Researcher: The target is regulator of G-protein signaling 1 from Phasianidae.

Target sequence: MLVAGGQGVFREFLKSEFSEENIEFWLACEDYKKTKADHLHGKAERIYEEFVQSDAIKQINIDHQMREATAKRAQDPTHTSFDEAQRTVYILMERDSYPRFLKSKTYLNLLNQLQTNNSK

Starting minibinder: GEEEFLANVRYYAAHYVRQVERAGGSPKLIEIAKKRQIRNLVQQANMFVDDGKVTEEEVERLFRKVAEEIPLFAEIVEEVIEAFREYRQ

Every structure and binding outcome discussed here is computed, not measured.

The first mutation is F48Y, in the binder's second helix, where Phe48 only grazes the target's Asp63. What is expected relative to the starting design?

Modeller: Binding is likely improved, and this mutant becomes the baseline. Tyr48 hydrogen-bonds to Asp63, although the binder's His15 stops resting against the target's Gln59. The added hydroxyl probably gives the ring a way to engage a carboxylate.

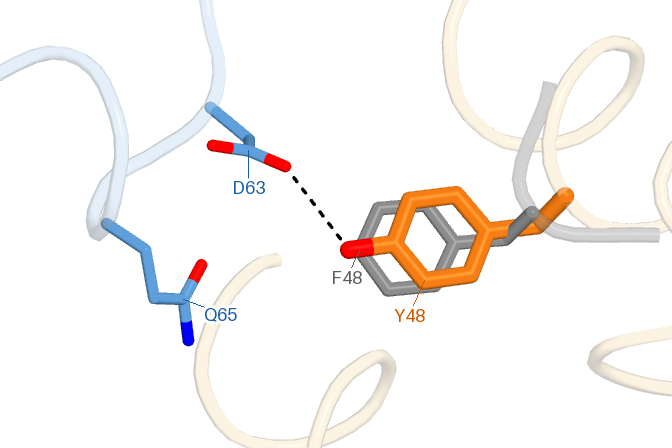
F48Y near the target's Asp63 and Gln65, with the old side chain gray, the new one orange and target residues blue. In every panel, a dashed line is a polar contact in that particular model; some don't hold up in repeat predictions, and the text doesn't count them.

Researcher: In the binder's first helix, Arg18 lightly brushes the target's Ser54 and Asp55. How would you classify R18K?

Modeller: Neutral in the prediction, so Arg18 stays. Lysine keeps the positive charge and the same faint contacts.

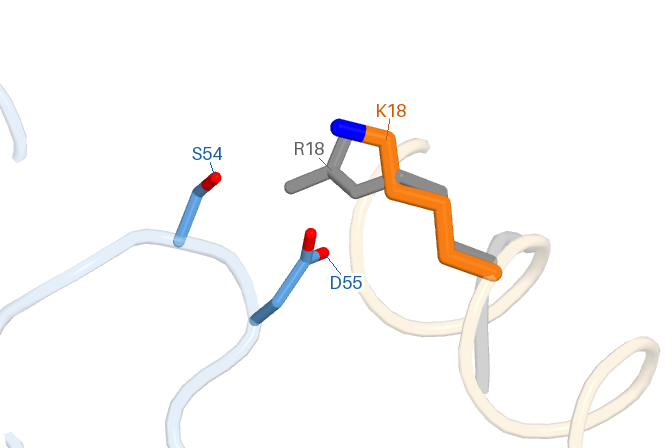
R18K beside the target's Ser54 and Asp55.

Researcher: Take Y11L, H15Y, R18D and R22L together. On the target, Tyr11 lies against His64 and hydrogen-bonds to Arg67, His15 bonds to Gln59 and the Ser54 backbone, Arg18 skims Ser54 and Asp55, and Arg22 salt-bridges Asp55 and bonds to its backbone. What would you anticipate?

Modeller: A large predicted decline. Leu11 keeps only His64, Tyr15 bonds to Arg67 instead of the former partners, and Asp18 and Leu22 have no lasting contact. Removing positive charge near Asp55 may contribute, but the mutations cannot be judged separately.

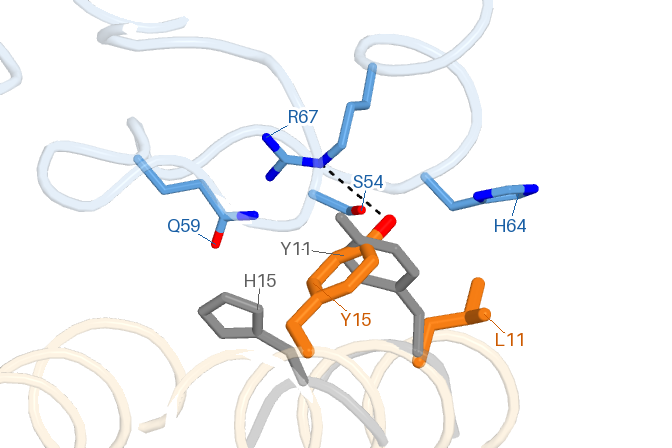
Y11L and H15Y with the target's Ser54, Gln59, His64 and Arg67.

Researcher: Gln44, in the second helix, rests against the target's Asn61 and hydrogen-bonds to its backbone. Which category does Q44S fall into?

Modeller: It is predicted to reduce affinity. Ser44 hardly reaches Asn61, even though the binder's Tyr11 and His15 gain contact with the target's Gln59. Serine is polar but apparently too short for this gap.

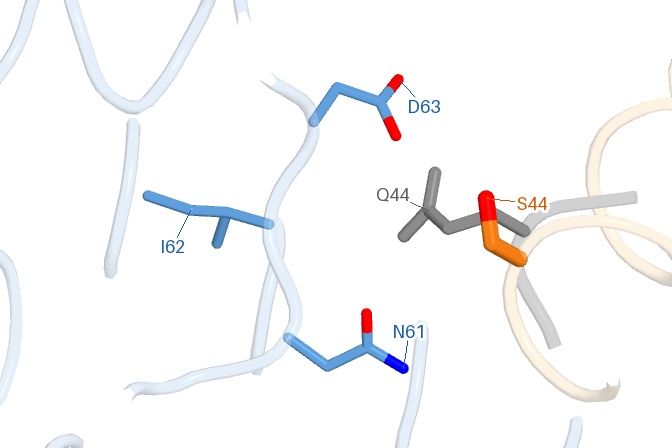
Q44S beside the target's Asn61, Ile62 and Asp63.

Researcher: What is expected of Q44G, replacing that same glutamine against Asn61?

Modeller: Binding is likely much impaired, so Gln44 stays. Gly44 makes no consistent contact. The binder's Asn40 gains a hydrogen bond to Asn61, but its Arg39 loses one to the target's Glu17 backbone. Besides removing the side chain, glycine may loosen the helix.

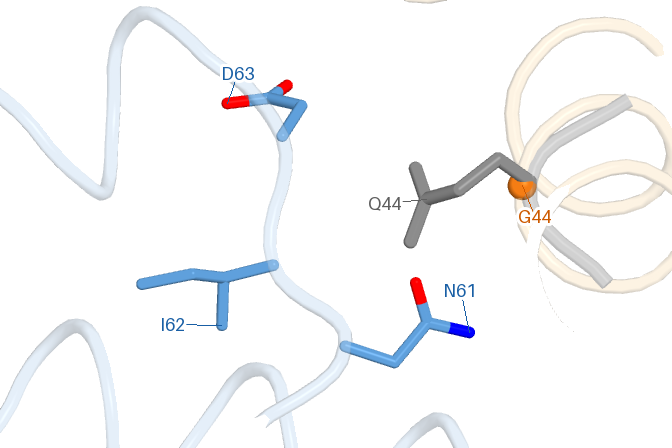
Q44G beside the target's Asn61, Ile62 and Asp63.

Researcher: How would you classify N40D, Q43L, Y48I and Y87Q combined? Asn40 and Gln43 hydrogen-bond to the target's Asn61, and Gln43 also bonds to Asp96 and lies against Leu92. Tyr48 bonds to Asp63, and Tyr87, in the fourth helix, to Asp96.

Modeller: Strongly affinity-reducing, as modelled. Asp40 brings negative charge close to the target's Glu21. Leu43 still meets Leu92 and Asp96 but cannot form side-chain hydrogen bonds, Ile48 loses Asp63, and Gln87 scarcely reaches Asp96. Charge repulsion and lost polar contacts could both matter.

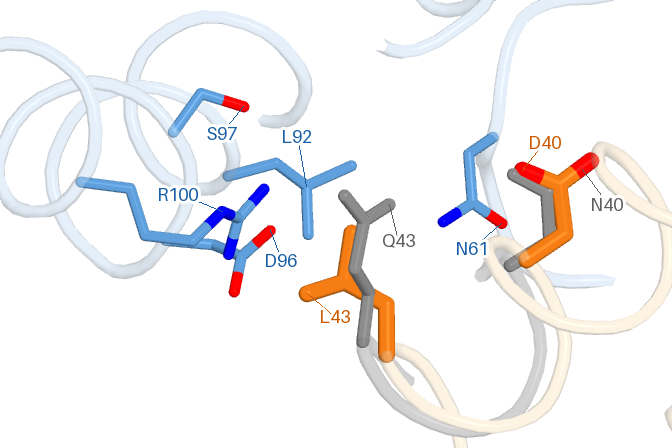
Q43L and N40D with the target's Asn61, Leu92, Asp96, Ser97 and Arg100.

Researcher: Suppose we combine H15F, L29D, Q43R and Q44L. His15 hydrogen-bonds to the target's Ser54 and Gln59, Leu29 has no stable partner, Gln43 links Asn61 with Asp96, and Gln44 holds the Asn61 backbone.

Modeller: I would anticipate a steep decline in predicted binding. Phe15 leans on Ser54 and Gln59 without bonding, and Asp29 stays off the interface. Arg43 salt-bridges Asp96 and bonds to the target's Ser19, but sits near its positive Arg100. Neither Arg43 nor Leu44 bonds to Asn61, a plausible cost, though no single mutation can be blamed.

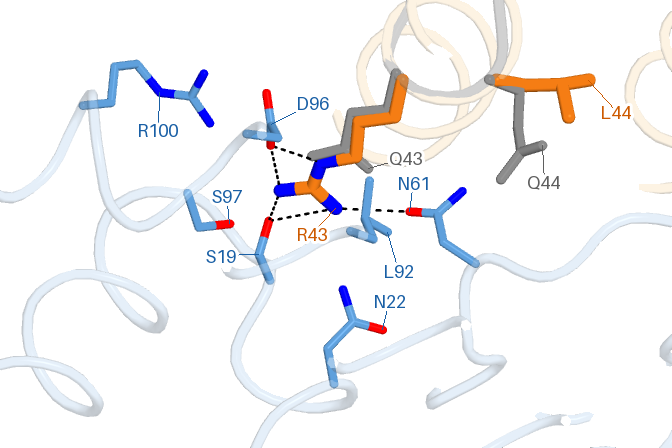
Q43R and Q44L among target residues including Ser19, Asn61, Asp96 and Arg100.

Researcher: The binder's Asn40 sits against the target's Asn61 and bonds to it through its own backbone. How would you categorise N40K?

Modeller: Affinity-enhancing in the prediction, making it the new baseline. Lys40 keeps those contacts, salt-bridges the target's Glu21 and hydrogen-bonds to the Gln59 backbone. A long, positive side chain seems to suit this spot, enough to outweigh Tyr48 losing its bond to Asp63 and Gln44 its bond to the Asn61 backbone.

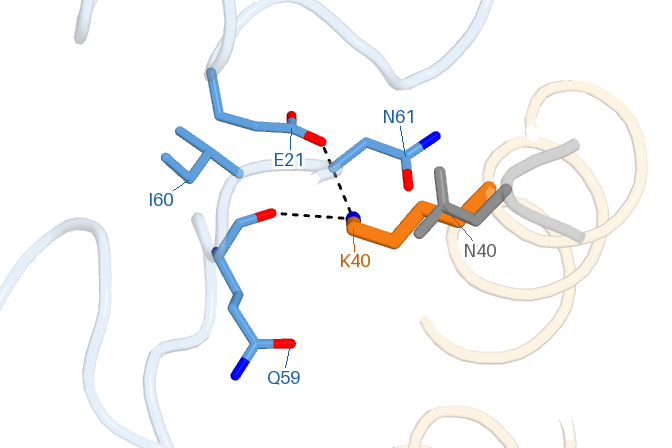
N40K with the target's Glu21, Gln59, Ile60 and Asn61.

Researcher: His15 now hydrogen-bonds to the backbone of the target's Ser54 and Ala56 and rests against Gln59. What is expected of H15R?

Modeller: Binding is likely comparable, and the baseline stands. Arg15 reproduces those contacts, presumably because either side chain can donate hydrogen bonds to the loop's carbonyls.

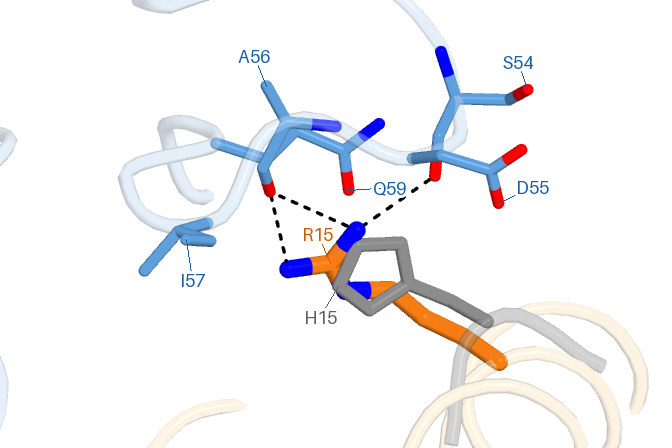
H15R along the target's Ser54 to Ile57 and Gln59.

Researcher: Ile32, in the second helix, has no persistent contact with the target in this baseline. How would you classify I32H?

Modeller: Predicted neutral, so it is not adopted. His32 settles against the target's Phe18, but that ring contact appears to add little.

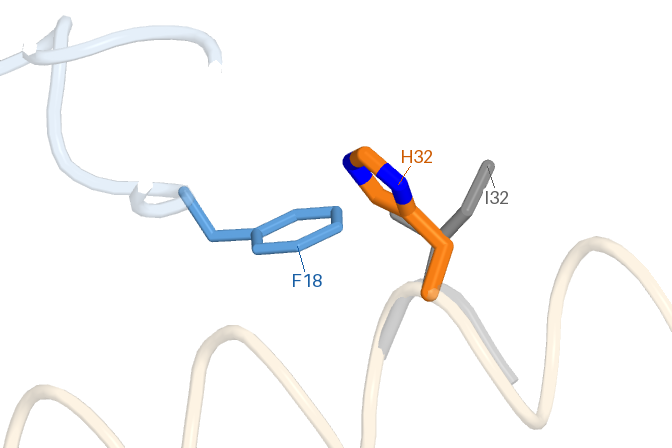
I32H beside the target's Phe18.

Researcher: The binder's Asp51 forms a salt bridge with the target's Arg95. What would you anticipate from D51Y?

Modeller: A decline in computed affinity. Tyr51 lies against Arg95, while the binder's Met47 loses contact with the target's Leu92. The ring is probably a poor substitute for the charge pair, so Asp51 stays.

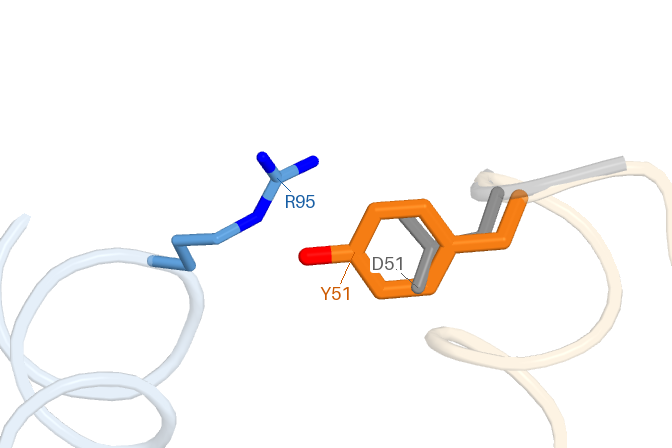
D51Y beside the target's Arg95.

Researcher: How would you categorise A7L, Y11F, H15R and I32H together? Ala7 and Ile32 lack regular partners, Tyr11 hydrogen-bonds to the target's Gln59 and Arg67, and His15 bonds to the Ser54 and Ala56 backbone.

Modeller: Predicted to enhance affinity, and all of them enter the baseline. Leu7 reaches the target's His64, and Phe11 gives up the hydrogen bonds but nestles against Ser54, Gln59 and Arg67. Arg15 adds a bond to Gln59, and His32 meets Phe18. Since H15R and I32H were each neutral alone, nonpolar contact at positions 7 and 11 may explain the gain, but so could the combination.

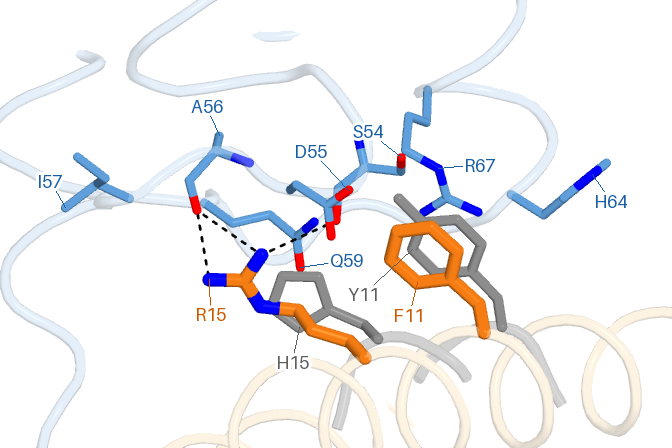
H15R and Y11F with target residues including Ser54, Gln59, His64 and Arg67.

Researcher: Consider F11Y, R18A, R39S and D50T. On the target, Phe11 lies against Ser54, Gln59 and Arg67, while Arg18 salt-bridges Asp55 and bonds to the Ser54 backbone. Arg39 rests on Glu17 and bonds to its backbone, near Arg100, and Asp50 grazes Arg95. What is expected?

Modeller: Binding is likely far weaker. Tyr11 regains its hydrogen bonds and Thr50 still grazes Arg95, but Ala18 loses its partners and Ser39 keeps only the backbone bond. Shortening the arginines is a reasonable suspect, though neither change is tested alone.

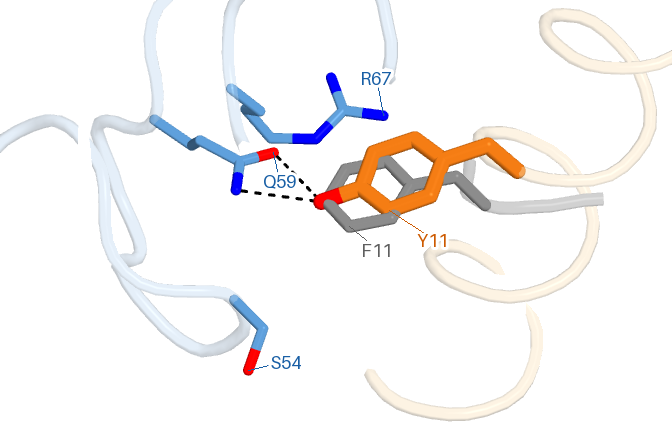
F11Y with the target's Ser54, Gln59 and Arg67.

Researcher: Ala14, in the first helix, makes no sustained contact with the target. How would you classify A14R?

Modeller: Neutral, as modelled. Arg14 finds no partner either, so its charge seems to go unused, and Ala14 stays.

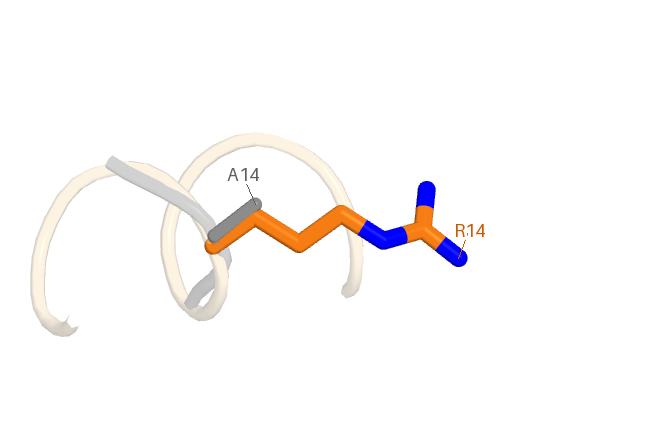
A14R, with no target residue close enough to draw.

Researcher: Arg15 hydrogen-bonds to the target's Gln59 and to the Ser54 and Ala56 backbone. What would you anticipate from R15Y?

Modeller: Essentially no predicted change, so Arg15 remains. Tyr15 keeps the Ala56 bond and lies against Asp55 and Gln59. The binder's Tyr12 and Arg22 also gain bonds, to the target's Arg67 and Asp55 backbone respectively, which may offset the losses.

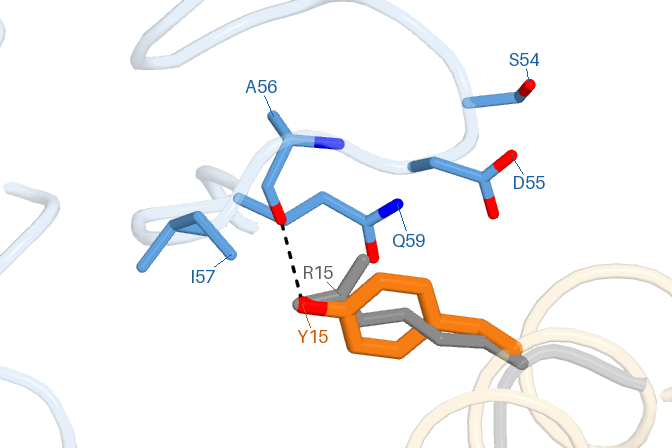
R15Y along the target's Ser54 to Ile57 and Gln59.

Researcher: Lys65, in the binder's third helix, does not engage the target. Which category fits K65R?

Modeller: Affinity-neutral in the prediction. Arg65 keeps the same charge away from the interface, and Lys65 is retained.

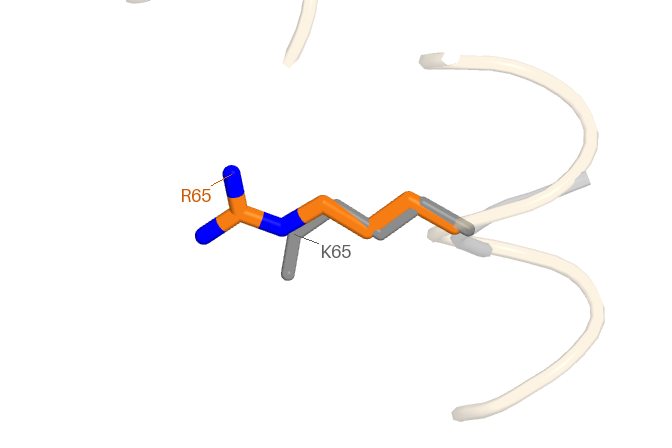
K65R, with no target residue near enough to show.

Researcher: Gln37, in the second helix, has no regular target partner. What is expected of Q37V?

Modeller: Binding is likely comparable. Val37 has no partner either, so the baseline is unchanged.

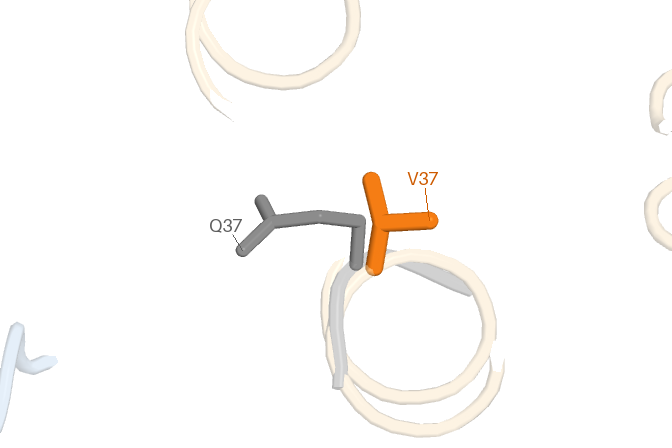
Q37V, with no target residue within drawing range.

Researcher: Which design comes out best, and what does this target want?

Modeller: The best carries A7L, Y11F, H15R, I32H, N40K and F48Y. It is predicted to bind far better than the start, with a confidently modelled interface.

Final sequence: GEEEFLLNVRFYAARYVRQVERAGGSPKLIEHAKKRQIRKLVQQANMYVDDGKVTEEEVERLFRKVAEEIPLFAEIVEEVIEAFREYRQ

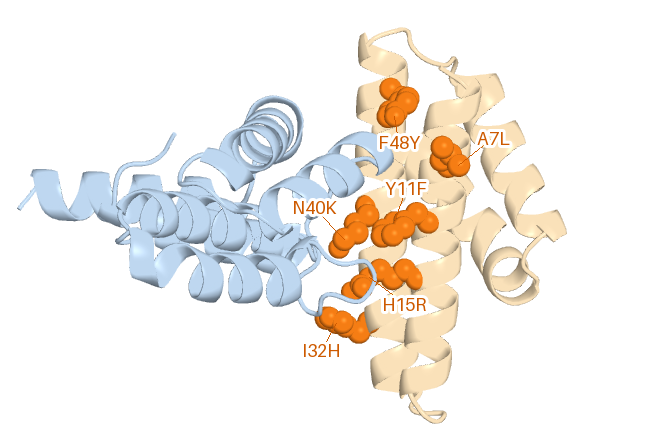
The final complex, with the target pale blue, the binder pale orange and the changed side chains as orange spheres.

The predictions favor long polar side chains in the middle of the binder's second helix. Lys40 pairs with the target's Glu21, Gln44 reaches Asn61, and Gln43 links Asn61 to Asp96, which the binder's Tyr87 also engages. Position 51 prefers aspartate to tyrosine opposite the target's Arg95. Tyr48 helps when introduced, although its bond to Asp63 does not persist.

On the first helix, they favor Leu7 and Phe11 against the target's His64, Gln59 and Arg67, a hydrogen-bond donor at position 15, and positive residues at 18 and 22 near Asp55. Apart from position 15, where histidine, arginine and tyrosine all seem to serve, that evidence comes mostly from combined mutations.

They argue against shortening Gln44 or giving up the Asp51 salt bridge and, less directly, against acidic residues near the target's Glu21 or Asp55 and trimming the binder's Arg18 and Arg39. The substitutions at positions 14, 37 and 65, which do not reach the target, bring no predicted benefit.